# Fitting a minibinder to a charged face of Mini-ribonuclease 3

This site on Mini-ribonuclease 3 from Cyanophyceae posed an awkward chemical problem. Its acidic and basic side chains lay close together among exposed aliphatic and aromatic ones, so a binder had to meet several kinds of surface within a few helical turns.

Target sequence: MPLEGLLCPTQGLAQYSEQQLRSLSPLALAYIGDAVFELFVRSRLLWPPQQVRTFHRQVVSHVRAEQQAQYLECLQPYLSAAEKDILRRARNAASGRKVRASLRDYRQATALEALLGYLYLTDAQRLIEILSYLPITPEVIPAEATQP

Starting minibinder, 68 residues: GLEEMFDELLDIDNNIENLTKATAIRKMKRAKSLVKEIKASGNTDASLQARRIFKRAKRKFFDRYIFQ

Backbone model:
Amino acid sequence: MPLEGLLCPTQGLAQYSEQQLRSLSPLALAYIGDAVFELFVRSRLLWPPQQVRTFHRQVVSHVRAEQQAQYLECLQPYLSAAEKDILRRARNAASGRKVRASLRDYRQATALEALLGYLYLTDAQRLIEILSYLPITPEVIPAEATQP
Amino acid sequence: GLEEMFDELLDIDNNIENLTKATAIRKMKRAKSLVKEIKASGNTDASLQARRIFKRAKRKFFDRYIFQ
Repeated sequence: MPLEGLLCPTQGLAQYSEQQLRSLSPLALAYIGDAVFELFVRSRLLWPPQQVRTFHRQVVSHVRAEQQAQYLECLQPYLSAAEKDILRRARNAASGRKVRASLRDYRQATALEALLGYLYLTDAQRLIEILSYLPITPEVIPAEATQP
Repeated sequence: GLEEMFDELLDIDNNIENLTKATAIRKMKRAKSLVKEIKASGNTDASLQARRIFKRAKRKFFDRYIFQ
């Protein structure tokens, strides 16, 4: 699997105690998860080869906060109670007590990324399983449609 | 303060695709300045959040105005 071939030294290894994991800021976890998710999306969409502009656009369409919020909704039925607790803590860290419509996508995107960052550090197999539920597939554009 | 800088950064990210190119360039320069100011505050969580928001805005900016 491409994700496994790009493992960092800590991925898939239980190097942190539960107390250490609890001490990690949900925002630090989201910072890690941002990189994990983007690497996954870029790797998933790399084939078939397209112009860099088209590749970039497709990647952006999947990693923008608005789309990540929708992906988090898709994942809800598959999440354990512990995983849902990570989401709640990350949403709270993202905006505190503020609840405005303009913050909704940012809070959900932060929550998704915090979950992925947590799983990246603790359970590579679960990370792969969670990512497999997301509908991230290349859009194949016929050659005639891509001509200027 | 810090909260206001975050709100401004989020506003830039939310709206970056709906501007003239000249305005969008100015907003991206402002966003970079905000990231520097938030980093200077010494708040690690705020710095990480600001970098994530800026990265998202920059991707949308490049897609909309540069990779045309």

All structures and binding outcomes here were computed rather than measured, and experiments might disagree with them.

In the starting model, the binder's third helix supplied most of the contacts, reaching from target Leu27 toward target Arg57, with others from the first helix and the loops. Each variant was made from the running best and compared with it.

## The far end of helix 3 and its flanking loops

The predicted consequence of p.Arg59Tyr was a large improvement in binding. Binder Arg59 had formed salt bridges with target Asp34 and Glu38, but sat close to the like charge of target Arg42. The tyrosine hydrogen-bonded to both Glu38 and Arg42 and extended the packing to target His56 and Val60. A neutral ring with a hydroxyl that can donate and accept probably suited this mixed patch better than a cation. This variant became the running best.

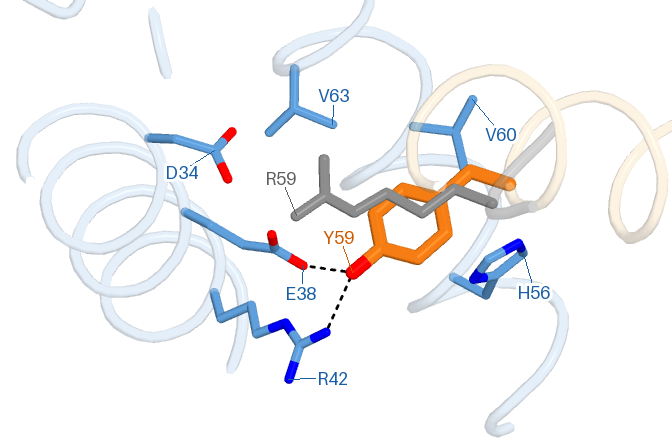
The p.Arg59Tyr site, with the old side chain gray, the new one orange, and target residues including Glu38, Arg42 and His56 blue. Each close-up shows one of several predicted models, with close polar atoms joined by dashes; the discussion ignores those that don't recur across predictions.

If I had to sum up the prediction for p.Asp63Leu, it would be "much worse". One turn along helix 3, binder Asp63 had made a salt bridge with target Arg57. Leucine still lay against that arginine and also reached target Val60, but the added nonpolar contact apparently could not repay the lost ion pair.

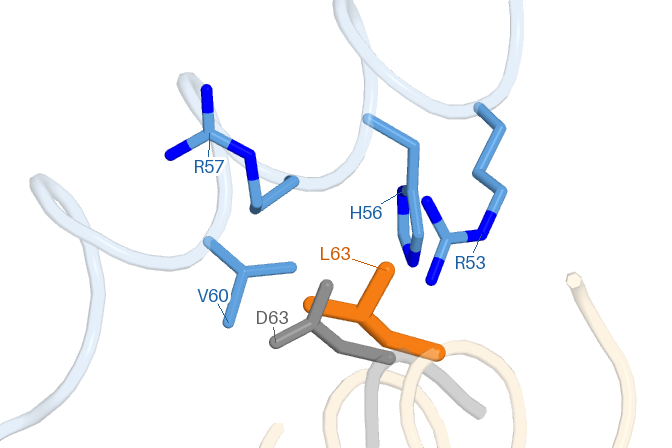
The p.Asp63Leu mutation beside target Arg57 and Val60.

The p.Tyr59Trp + p.Gln68Tyr variant was modelled as binding far less tightly than the running best. Tryptophan kept contact with target His56 and Val60 but lost target Glu38, Arg42 and Val63. The binder's terminal residue 68 only grazed the target in either form. I suspect the missing hydroxyl at 59, although the mutations were not separated.

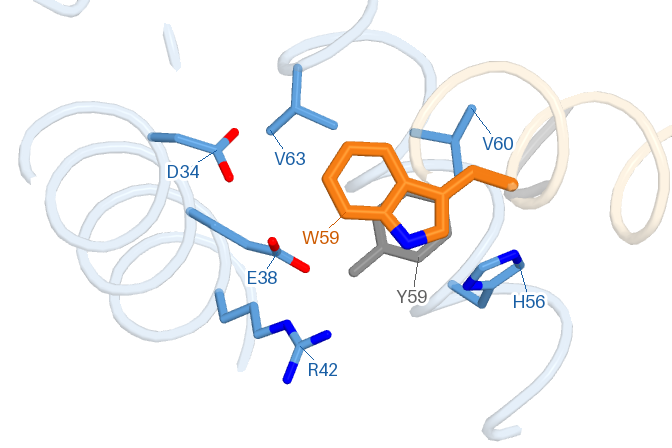
The p.Tyr59Trp mutation among target Glu38, Arg42, His56 and Val60.

When p.Lys60Tyr was evaluated, the computed verdict was strongly unfavorable. Binder Lys60, on helix 3, had rested against target Arg64, despite their like charges, and paired with target Glu66. Tyrosine could not supply that salt bridge, but the model gave no reliable placement from which to read new contacts.

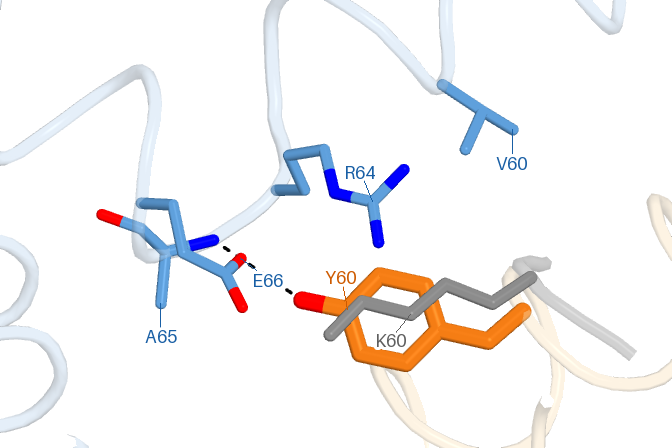
The p.Lys60Tyr mutation near target Arg64 and Glu66.

With p.Asn14His + p.Lys60Gln in place, predicted engagement of the target was far poorer. Binder Asn14, on helix 1, had hydrogen-bonded to the backbone of target Ser102, and glutamine removed the charge facing target Glu66. The binding mode became uncertain, leaving the histidine's contribution unknown.

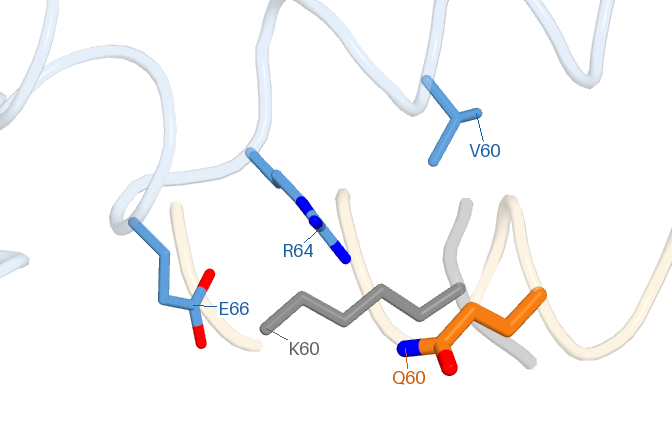
The p.Lys60Gln mutation with target Val60, Arg64 and Glu66.

For p.Lys60Val + p.Phe67Thr, the expected consequence was much weaker binding. Besides giving up the lysine, the binder lost the ring in its C-terminal loop that had leaned on target Arg53 and His56. Valine is also a poor helix former, though without a trustworthy complex these remained only possible causes.

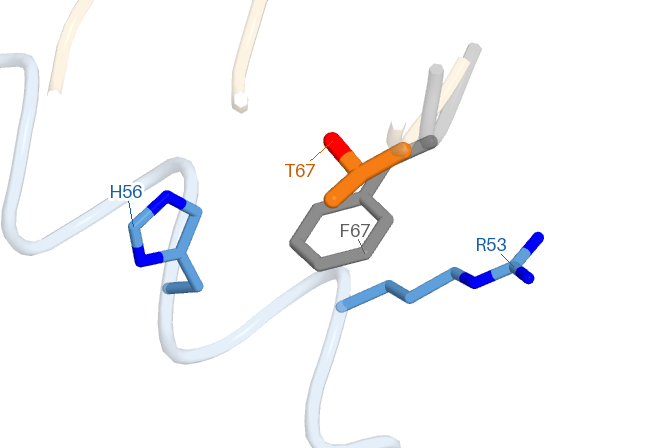
The p.Phe67Thr mutation beside target Arg53 and His56.

My short summary of p.Tyr59Val + p.Phe67Gln would be "far worse in the model". Both binder rings that had touched target His56 were gone, and the binder could not be placed with confidence. Valine presumably lacked the reach and polarity to link target Glu38 and Arg42, but either mutation could have contributed.

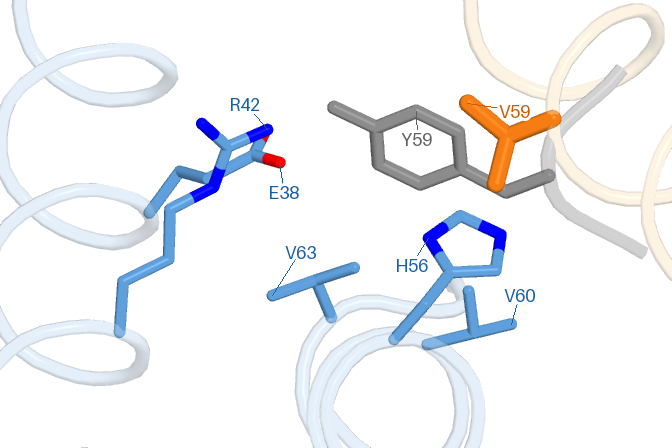
The p.Tyr59Val mutation facing target Glu38, Arg42 and His56.

The complex with the p.Asp63Tyr variant was predicted to be much weaker than that with the running best. Its geometry was unresolved. Tyrosine, like leucine before it, removed the carboxylate opposite target Arg57, which suggested that charge mattered more here than bulk.

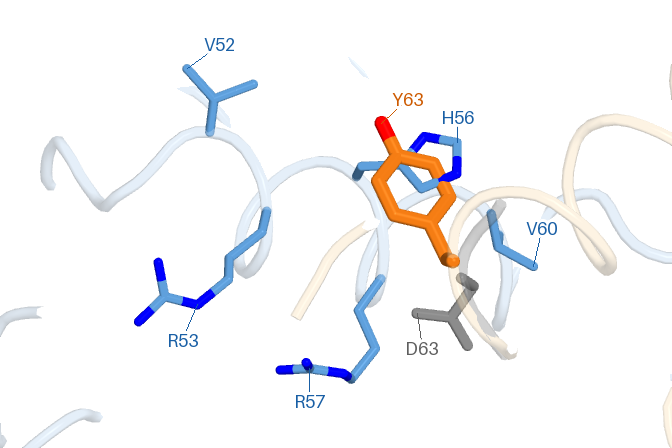
The p.Asp63Tyr variant laid onto the earlier design's pose, near target His56, Arg57 and Val60.

## Polar contacts along helix 3

Evaluation of p.Gln49Val returned a strongly unfavorable prediction. Early in the helix, binder Gln49 had nestled against target Leu27 and hydrogen-bonded to its backbone and to target Tyr106. No dependable arrangement emerged with valine, whose side chain can make neither bond.

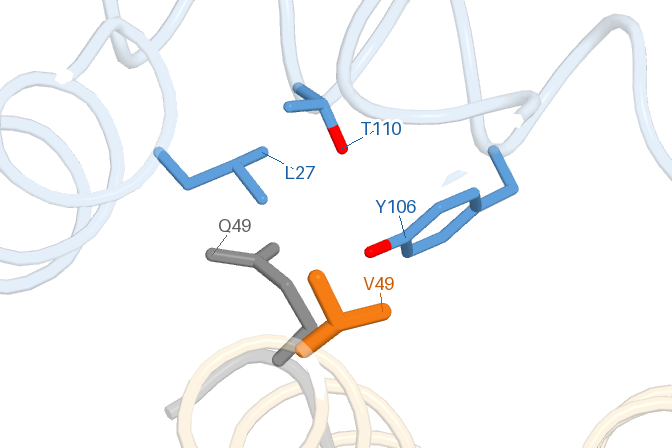
The p.Gln49Val mutation with target Leu27, Tyr106 and Thr110.

Carrying p.Lys60Gln alone, the binder was expected to engage the target far less well. Again the model settled on no clear complex, so the earlier mutation at binder position 14 was not needed for a large loss. Glutamine is long, polar and comfortable in a helix, which pointed to the lysine's charge, plausibly through target Glu66.

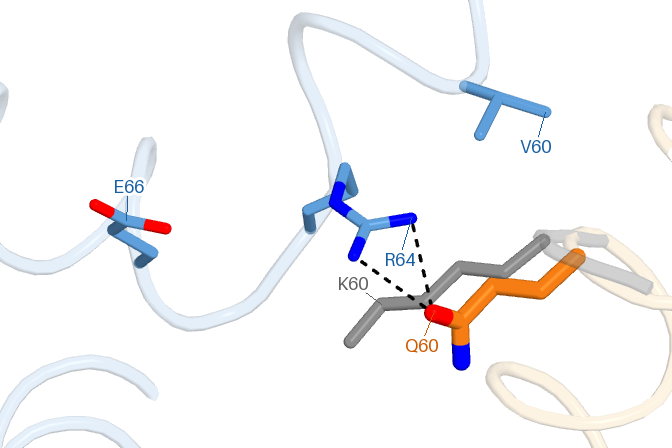
The single p.Lys60Gln mutation near target Arg64 and Glu66.

The modelled effect of p.Gln49Trp was a steep fall in binding, with the binder's position left in doubt. Neither a small nor a large hydrophobe had substituted for the glutamine, so I inferred that its amide, linking the target's Leu27 backbone and Tyr106, was the useful feature.

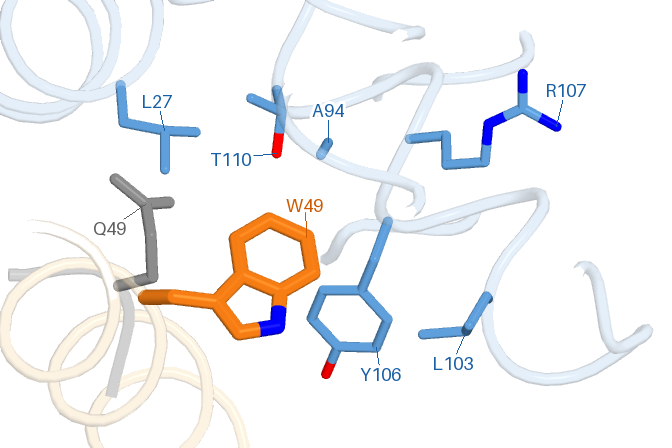
The p.Gln49Trp mutation among target Leu27, Ala94 and Tyr106.

## The edges of the interface

In brief, p.Leu48Phe + p.Phe67Leu came out much better in prediction. Near the start of helix 3, binder Leu48 had touched only target Tyr31 in the running best, whereas phenylalanine covered target Leu27, Ala28 and Tyr31. Binder Leu67 preserved the contacts with target Arg53 and His56. Elsewhere, binder Arg51 settled against target Tyr31, while binder Gln49 lost its bond to the target's Leu27 backbone. Fuller coverage of a nonpolar patch seemed the likeliest explanation, although neither mutation was tested alone. Both were carried forward.

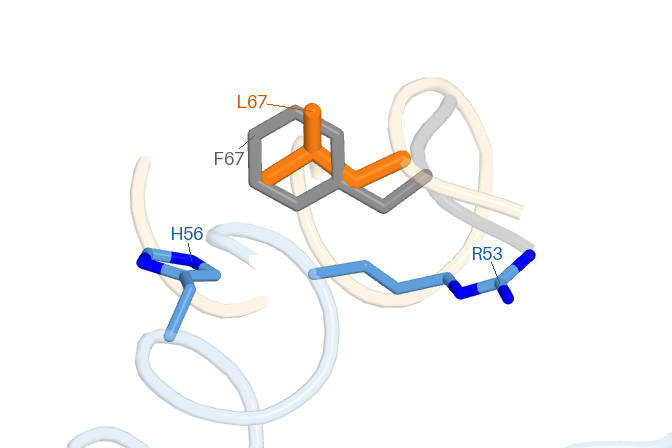
The p.Phe67Leu mutation against target Arg53 and His56.

The p.Glu4Asp variant was computed to bind about as tightly as the running best. Neither acid at this helix 1 position made a lasting target contact, so shortening it probably changed little. It was not kept.

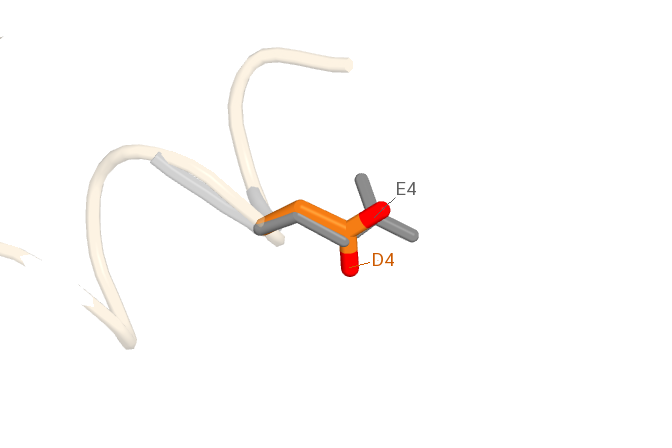
The p.Glu4Asp mutation, with no target residue close enough to draw.

## The charged center and the adjoining face of helix 1

On p.Glu17Asp + p.Tyr59Glu, the model's call was strongly unfavorable. In a binder loop, Asp17 retained the salt bridge to target Arg64. Binder Glu59, however, surrendered the tyrosine's packing and hydrogen bonds and put a negative charge beside target Glu38. Distant contacts also slipped, including binder Phe48 on target Ala28. Position 59 looked the more likely cause.

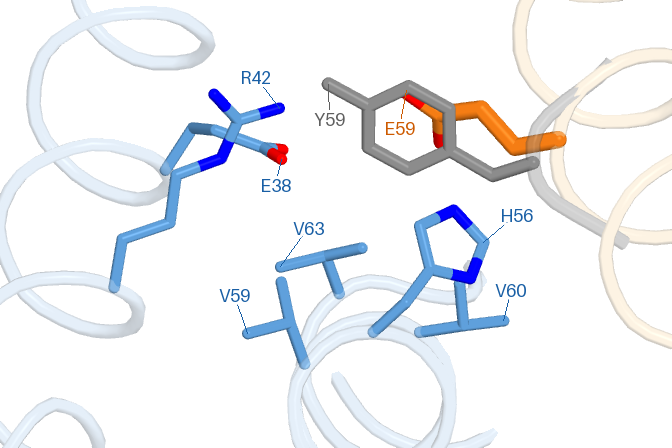
The p.Tyr59Glu mutation near target Glu38, Arg42 and His56.

With p.Arg56Glu in place, the predicted hold on the target was far weaker. Binder Arg56, midway along helix 3, had paired with target Glu113 and hydrogen-bonded to target Gln68 and the backbone of target Val63. Glutamate instead contacted target Arg64, Ala65 and Tyr106, and the binder shifted, losing the salt bridge from its Glu17 to target Arg64. Reversing the charge near Glu113 probably drove the rearrangement.

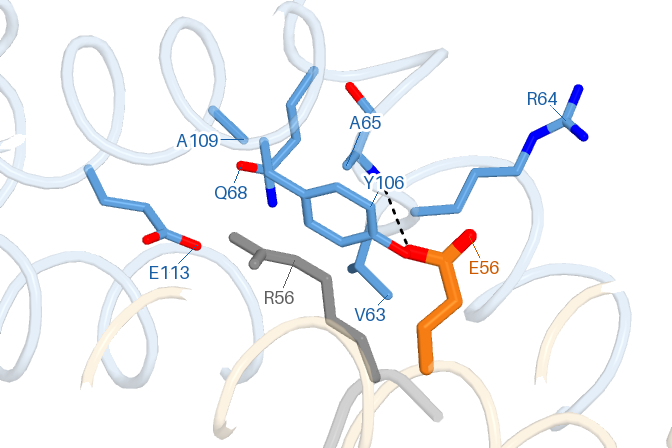
The p.Arg56Glu mutation among target Gln68, Tyr106 and Glu113.

The computed consequence of p.Phe6Met + p.Gln68Asp was that binding roughly held. Binder Phe6, on helix 1, had lain against target Tyr106, while methionine found no stable partner. At the binder's terminus, a backbone hydrogen bond to target Arg53 gave way to a glancing contact. Both interactions seemed dispensable, and the running best stayed unchanged.

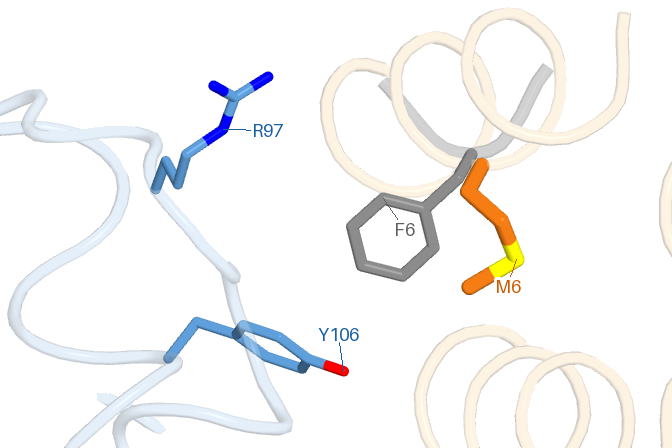
The p.Phe6Met mutation near target Arg97 and Tyr106.

In a word, the prediction for p.Arg56His + p.Leu67Tyr was "worse". The binder's histidine hydrogen-bonded to target Asp34 but lost the arginine's contacts, including the salt bridge to target Glu113. Binder Tyr67 touched the same residues as leucine had, so I would tentatively blame the shorter, largely neutral histidine.

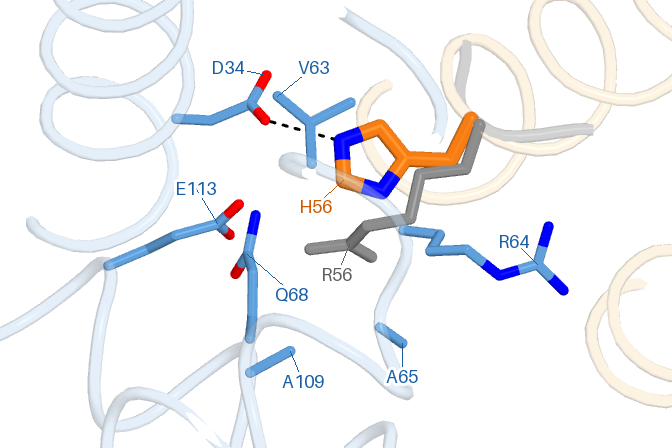
The p.Arg56His mutation with target Asp34, Gln68 and Glu113.

The p.Phe6Leu variant was predicted to bind more tightly than the running best. Leucine lay against target Ser95 instead of target Tyr106, and binder Arg56 gained contact with target Arg64. It may have fitted the target's loop better than phenylalanine or methionine, though this exchange of contacts did not fully explain the gain. The mutation was kept.

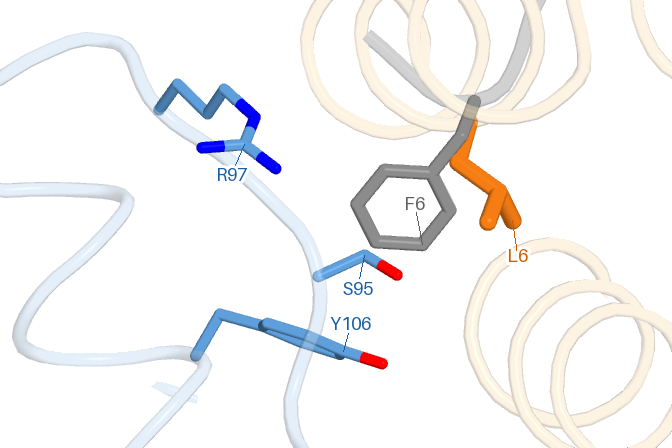
The p.Phe6Leu mutation beside target Ser95, Arg97 and Tyr106.

## The interface as a whole

The best design overall was p.Phe6Leu + p.Leu48Phe + p.Arg59Tyr + p.Phe67Leu, which had a confidently modelled interface and far better predicted binding than the start.

Final sequence: GLEEMLDELLDIDNNIENLTKATAIRKMKRAKSLVKEIKASGNTDASFQARRIFKRAKYKFFDRYILQ

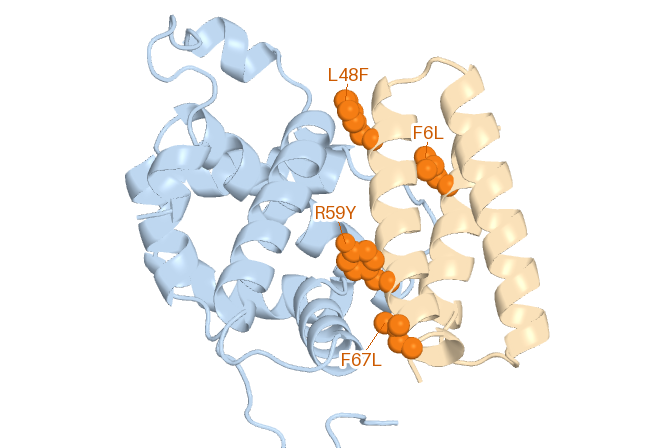
The final complex, with the target pale blue, the binder pale orange, and side chains that differ from the start as orange spheres.

The predictions favored a third helix combining aromatic packing with matched polar groups. Binder position 59 did best as tyrosine, bonding to target Glu38 and Arg42 while covering target His56, Val60 and Val63. Around it, the preferred pairings were binder Arg56 with target Glu113, binder Asp63 with target Arg57, and binder Gln49 with target Tyr106. Binder Lys60 outperformed every replacement, although its salt bridge to target Glu66 was absent from the final model, leaving its role uncertain.

Toward the edges, the models favored binder Phe48 over the target's Leu27, Ala28 and Tyr31 patch, in combination with binder Leu67, and binder Leu6 beside target Ser95. Binder positions 4 and 68 appeared to matter little. The changes to avoid, by these predictions, were trading the polar contacts at binder positions 49 and 63 for hydrophobes, removing the positive charge at 56 or 60, and giving up the phenol at 59.